# Mutating a nanobody against histidinol-phosphatase

The target was a bacterial histidinol-phosphatase.

Target sequence: MFEEELAFAGDLAGAAGEIALSLFGTDLRVKLKPDHSPVTEADTSIEAMVRERVRERYPSDAVLGEEGGLEGGGSRRWIVDPIDATKNFADGVQIWGTLIALAVDDEPVLGVVNAPALGERYEAVRGGGARLNGQPIRVSRADRLNRAFVLHGSVELVLEGPYAAPLQEVFRDARRNRGFGDFWGHMLVARGSADAMFERELATWDFAAVQVIVEEAGGRVTTFEGGPLEHGGSVLSTNRVLHDEILARLKGSAW

Starting nanobody: QLQLVESGGGLVQAGGSLRLSCTASGRTYGMGWFRQGPGKEREFVASINWSGSSTYYADSVKGRFTISRDNAKNTLYLQMNSLKSEDTAVYYCAKLRGLTPPSYYTAEEGYDVWGKGTRVTVSS

Computed backbone of the complex, before any changes:
Amino acid sequence: MFEEELAFAGDLAGAAGEIALSLFGTDLRVKLKPDHSPVTEADTSIEAMVRERVRERYPSDAVLGEEGGLEGGGSRRWIVDPIDATKNFADGVQIWGTLIALAVDDEPVLGVVNAPALGERYEAVRGGGARLNGQPIRVSRADRLNRAFVLHGSVELVLEGPYAAPLQEVFRDARRNRGFGDFWGHMLVARGSADAMFERELATWDFAAVQVIVEEAGGRVTTFEGGPLEHGGSVLSTNRVLHDEILARLKGSAW
Amino acid sequence: QLQLVESGGGLVQAGGSLRLSCTASGRTYGMGWFRQGPGKEREFVASINWSGSSTYYADSVKGRFTISRDNAKNTLYLQMNSLKSEDTAVYYCAKLRGLTPPSYYTAEEGYDVWGKGTRVTVSS
């Protein structure tokens, strides 16, 4: 189910990658949006291309994107982040990508993450498993925090907010930690290279594709409260085995 | 077929307080309260995300109303203090569409399931 849509998303991500890669490492104009997040001409060009192609191929489907918001209202919604980690893109750091998902009745059913500067394309459809560059991937098997490699997107995660104290304990108790952030930390969990990834304040277009890929790789994805993902909320991706131990450590904070 | 059932409405004197409840029959995401006064269009009152970390209020109720939720009971609350006659309305509980950005938390089009409403009458 959704094989045609997955192929379509792959084509979109490929076309987006060509646009973005042609501009990566050049002297880009970066604009700040009212929330102080950056946008470049690559972001707006990619989102416009995605919206046009969705309108042509699936005229009844809605589109939600970082730059143009929600267009349309059907049960099927394409969710696009034209360049996740735009700050990395603008700074010439290779860790950026195009994220494309389809949600049906508010449930993501497929996702593509294309990181052309890394040479990595992740994809999944519900029931089909997850793949990296066409090869099946699965989460790791680490079953104790003191044997785990854990990731975060930014040190602010452990310096401020209601989860700072328990997260400091988690990162202290883990076998290894790194700040391999943004979409990539979650993809490292999906491919079994890391065991848990912690982020906060993610938009829908930041997590929708990631969620499908991590879950189809056998992982688990929730908020830090153990609930469903929501725009602007936290995201905890794990190899599944560690998930309940981590949630228990976070329980009893401010939430 | 998720259902939302409001309760707690009634007659209250101006300056008084009332607490509305909304029980959901299943899983929800963000939730909101709307109201429709006599002869008026339905208007936004308050909304809250699933975690409770973000709340939004109409200017007319800020400082007087508090939205909260108990996810273990699948219940949404609206604590209404310092009630005024202009608060007289039918109050509706609504479920936010999943994956919805904040720009829709205060707009009816962001919500896809609605309760039947509970009446609040504020007497002078």

Every structure and outcome here was predicted by computation, and none was measured in an experiment.

## Glycine 110 to glutamine

The first candidate changed nanobody glycine 110 to glutamine, and predicted binding was improved. Glycine had made no lasting contact, whereas glutamine reached the target's Arg77 with a hydrogen bond. That apparently outweighed the loss of a backbone bond from binder Gly98 to the same arginine. This candidate became the parent sequence, the basis for further mutation.

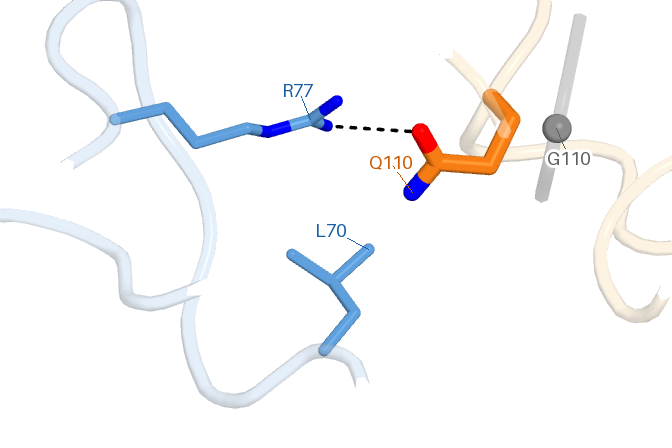
Glycine 110 to glutamine, with the old residue in gray, the new in orange, and target Leu70 and Arg77 in blue. Each close-up shows one of several predicted models, with close polar atoms joined by dashes; a bond that most other predictions lack is treated as absent in the text.

## Arginine 27 to glycine

Mutating arginine 27 to glycine left predicted binding essentially unchanged. The arginine had only grazed target Pro228, so there was probably little to lose when glycine fell out of contact. The parent sequence was kept.

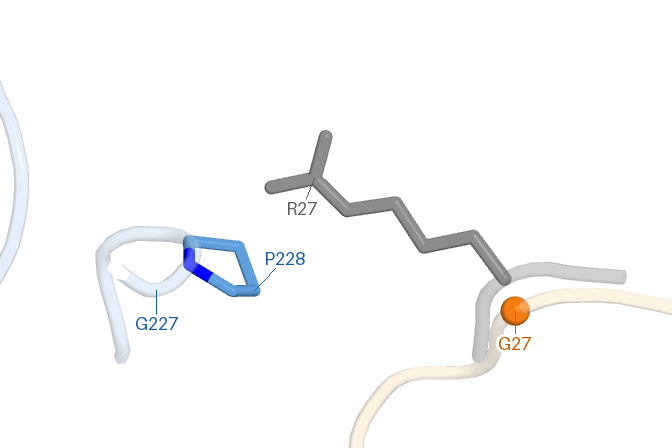
Arginine 27 to glycine, beside target Gly227 and Pro228.

## Arginine 97 to tryptophan

Arginine 97 to tryptophan was predicted to be tolerated, without a gain. On the target, arginine had bonded to the Gly74 backbone and formed a salt bridge with Asp106, but lay near the similarly charged Arg77. Tryptophan instead rested against Leu64, Arg77, Ile79, Asp105 and Asp106, and bonded to the Asp105 backbone. It seemed an even trade, and arginine stayed.

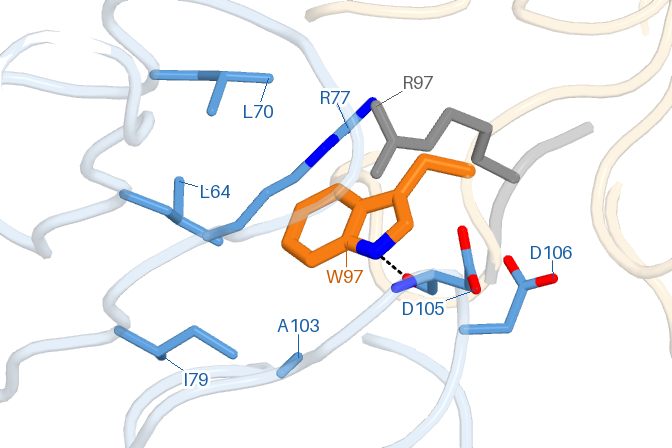
Arginine 97 to tryptophan, among target residues including Leu64, Arg77, Ile79, Asp105 and Asp106.

## Serine 51 to aspartate and lysine 95 to glycine

A candidate combining serine 51 to aspartate with lysine 95 to glycine was predicted to bind far worse and was dropped. Ser51 had hydrogen-bonded to target Glu230 through both backbone and side chain, while Lys95 had scarcely reached target Asp106. The mutant could not be placed reliably. Repulsion between aspartate and Glu230 was a plausible cause, though neither mutation was tried alone.

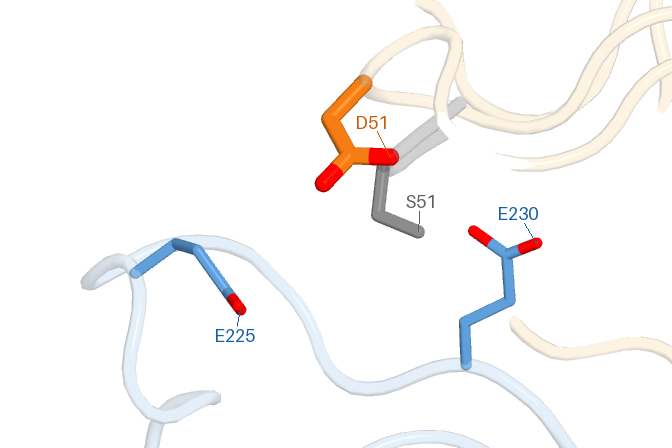
Serine 51 to aspartate, near target Glu225 and Glu230.

## Tyrosine 104 to phenylalanine

Predicted binding was reduced by changing tyrosine 104 to phenylalanine. Both rings lay against target Leu70, but only tyrosine had a hydroxyl to bond with that residue's backbone. The bond therefore appeared to matter, and the parent sequence retained tyrosine.

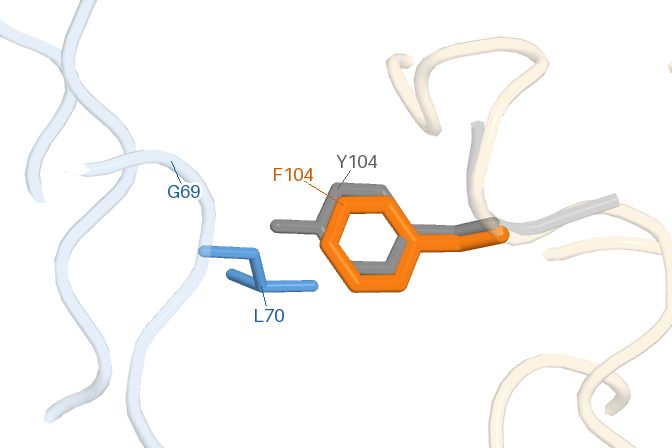
Tyrosine 104 to phenylalanine, with target Gly69 and Leu70.

## Tryptophan 50 to glutamine and proline 101 to asparagine

Together, tryptophan 50 to glutamine and proline 101 to asparagine were predicted to be severely damaging. Trp50 had covered target Gly227 and Pro228 while its backbone bonded to Glu230, and Pro101 had nestled against target Leu64 and His231. Polar amides probably replaced these rings poorly, but no dependable arrangement of the complex emerged, and their effects could not be separated. Neither was kept.

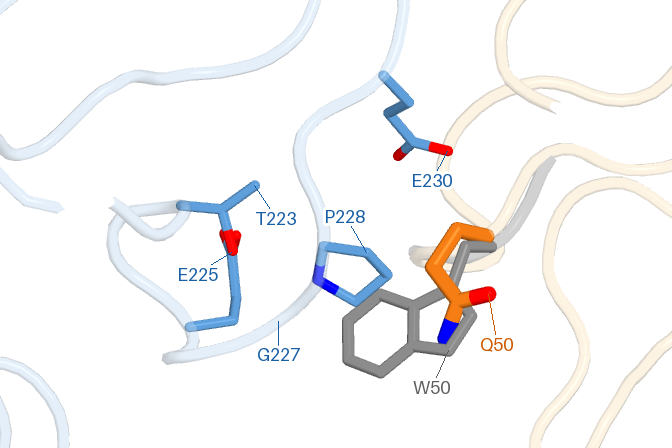
Tryptophan 50 to glutamine, overlaid on the parent's pose near target Gly227, Pro228 and Glu230.

## Arginine 97 to glycine and glutamine 110 to lysine

With arginine 97 to glycine and glutamine 110 to lysine, the nanobody was predicted to bind worse. Glycine gave up the bonds to target Gly74 and Asp106. Lysine leaned on target Leu70 and lacked glutamine's bond to Arg77, consistent with its inability to accept a hydrogen bond when charged. Either loss could have mattered, despite a new salt bridge from binder Arg27 to target Glu107. The parent sequence stood.

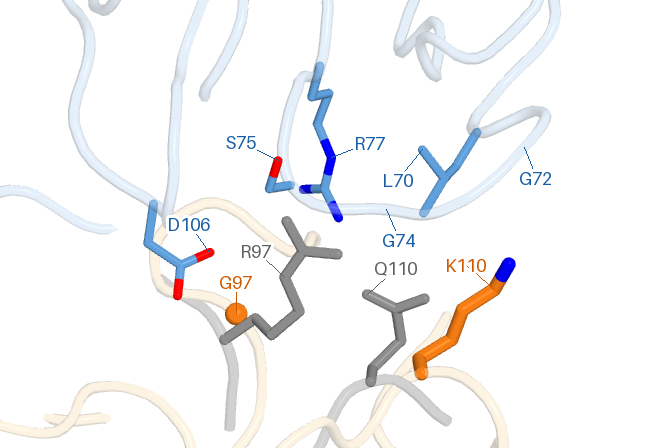
Arginine 97 to glycine and glutamine 110 to lysine, with target Leu70, Gly74, Arg77 and Asp106.

## Tyrosine 29 to tryptophan and aspartate 112 to asparagine

Pairing tyrosine 29 to tryptophan with aspartate 112 to asparagine was predicted to be advantageous. Tyrosine had bonded to target Glu107 and touched Pro228, whereas tryptophan lay against Asp106. Asparagine only brushed that same target aspartate, but the mutation removed a negative charge beside it, plausibly easing repulsion.

Elsewhere, binder Arg27 gained a salt bridge to target Glu107, binder Thr100 bonded to target Arg77, and binder Leu99 lost contact with target Pro108. This comparison alone could credit neither mutation, and both entered the parent sequence.

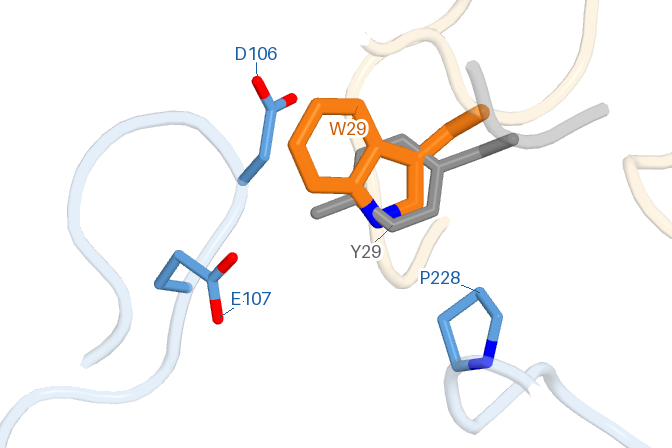
Tyrosine 29 to tryptophan, beside target Asp106, Glu107 and Pro228.

## Arginine 97 to leucine

Changing arginine 97 to leucine made little difference to predicted binding. Leucine settled against target Asp105, giving up the bond to the Gly74 backbone but also removing the positive charge near Arg77. As with tryptophan, gains and losses may have canceled out. The mutation was not adopted.

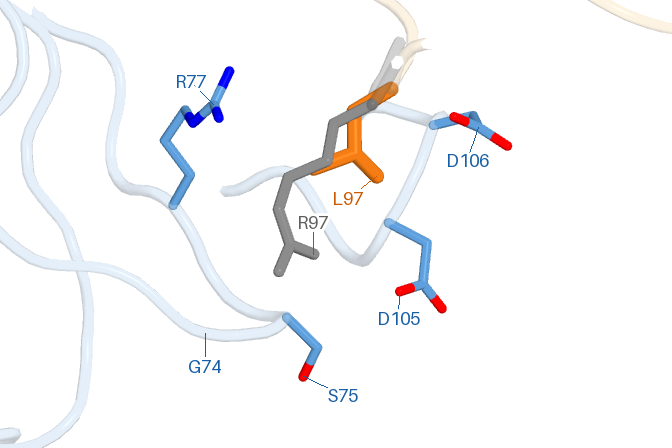
Arginine 97 to leucine, near target Gly74, Arg77, Asp105 and Asp106.

## Leucine 99 to phenylalanine and tyrosine 104 to lysine

Predicted binding was sharply reduced by leucine 99 to phenylalanine together with tyrosine 104 to lysine, so both were discarded. Phenylalanine preserved leucine's contacts with target Thr204 and Phe207 and added Asp106 and Pro108, while binder Trp29 picked up target Pro228. Lysine, however, lost both the packing and the hydrogen bond at target Leu70, from which binder Gln110 also withdrew. The earlier result at position 104 made lysine the likelier cause, without clearing Phe99.

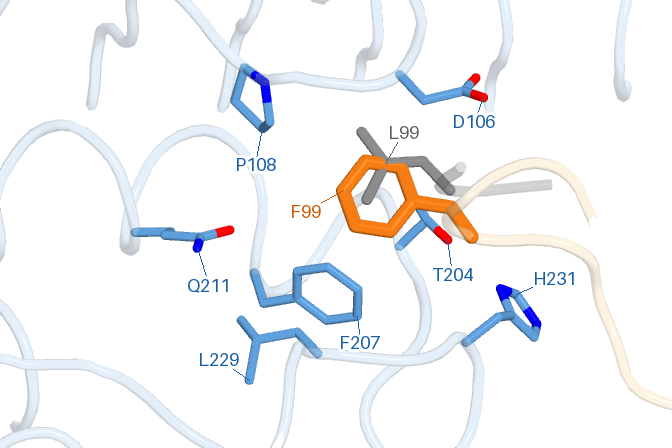
Leucine 99 to phenylalanine, among target residues including Asp106, Pro108, Thr204 and Phe207.

## Tryptophan 29 to tyrosine

Returning tryptophan 29 to tyrosine was predicted to be helpful, and this candidate became the parent sequence. Tyrosine kept the contact with target Asp106 and recovered both Pro228 and the hydrogen bond to Glu107, presumably through its hydroxyl. Binder Leu99 also met Glu107, while binder Gln110 left target Leu70. With tyrosine restored, the earlier paired gain could be traced to Asn112.

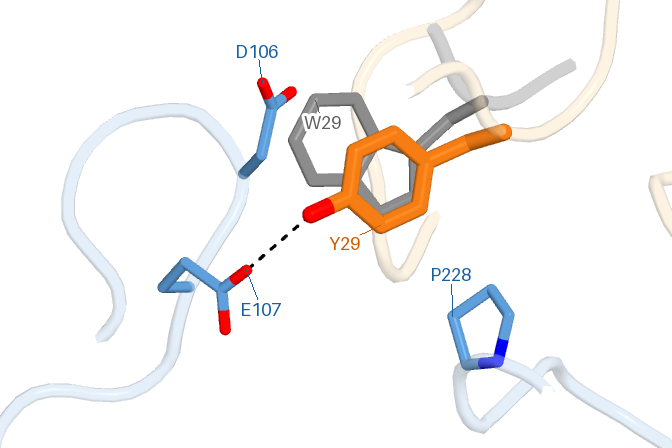
Tryptophan 29 to tyrosine, beside target Asp106, Glu107 and Pro228.

## Leucine 99 to glycine

Leucine 99 to glycine was predicted to be harmless, but offered no advantage and was not retained. Packing against target Glu107, Thr204 and Phe207 disappeared, while the backbone hydrogen bond to Thr204 survived. This suggested that the side chain contributed less than its contacts implied.

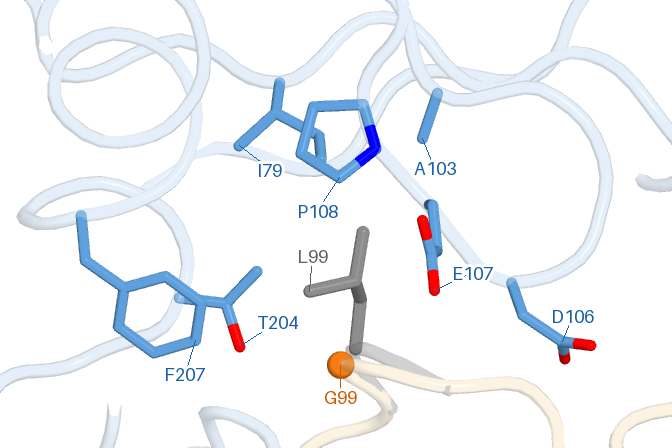
Leucine 99 to glycine, with target residues including Glu107, Thr204 and Phe207.

## Proline 102 to leucine and asparagine 112 to glutamine

The candidate carrying proline 102 to leucine and asparagine 112 to glutamine was predicted to bind much worse and was set aside. The mutated residues' contacts did not explain this: position 102 still touched target His231, and position 112 still hydrogen-bonded to target Asp106.

Nearby, Asp106 lost its salt bridge with binder Lys95 and its contact with binder Tyr29, and binder Leu99 shifted from target Glu107 to Asp106. The longer amide may have disturbed this cluster, or losing proline may have loosened the loop.

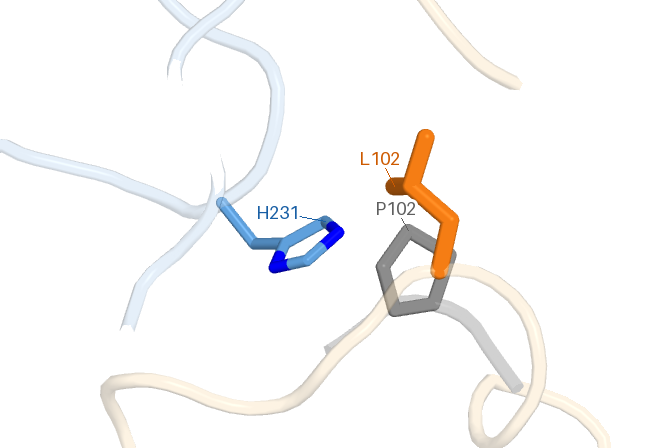
Proline 102 to leucine, next to target His231.

## Threonine 106 to tyrosine

After mutation of the nanobody's threonine 106 to tyrosine, predicted binding was about the same. Neither residue engaged the target consistently, which probably explained the indifference. The parent sequence stayed as it was.

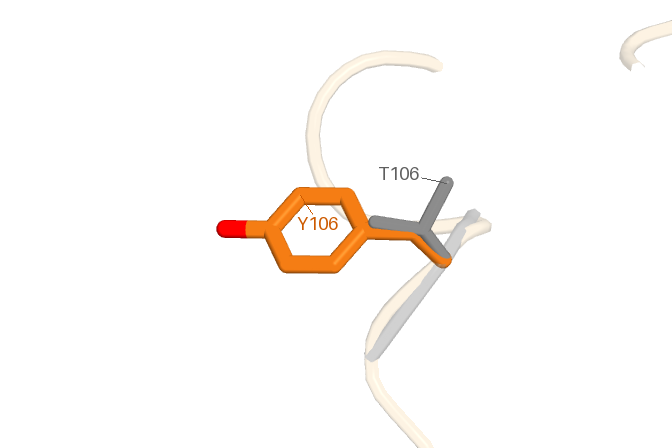
Threonine 106 to tyrosine, with no target residue near enough to show.

## The resulting nanobody and the target's preferences

The best candidate overall was the one that restored Tyr29. It differed from the start only by glycine 110 to glutamine and aspartate 112 to asparagine, yet was predicted to bind far better, with a confidently modeled interface.

Final sequence: QLQLVESGGGLVQAGGSLRLSCTASGRTYGMGWFRQGPGKEREFVASINWSGSSTYYADSVKGRFTISRDNAKNTLYLQMNSLKSEDTAVYYCAKLRGLTPPSYYTAEEQYNVWGKGTRVTVSS

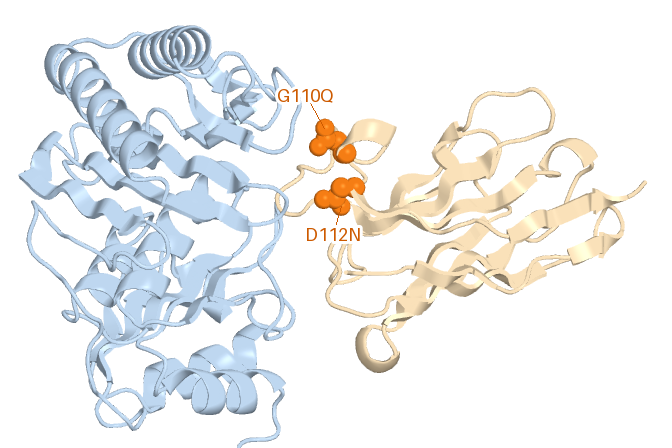
The whole final complex, with the target in pale blue, the nanobody in pale orange and the side chains changed from the start as orange spheres.

The predictions favored neutral amides beside two target charges: glutamine at binder position 110 to bond with Arg77, and asparagine at 112 beside Asp106. They also favored tyrosine at 29 and 104, where ring packing came with a hydrogen bond to target Glu107 and the Leu70 backbone, respectively.

Paired mutations gave less certain support for keeping the binder's small, polar Ser51 at target Glu230, its aromatic Trp50 over Gly227 and Pro228, and its prolines 101 and 102 against His231. Binder positions 27, 97, 99 and 106 tolerated the single mutations tried. Overall, the predictions argued against placing acidic side chains beside target Asp106 or, more tentatively, Glu230, and against giving up the tyrosines' hydrogen bonds, even for another aromatic ring.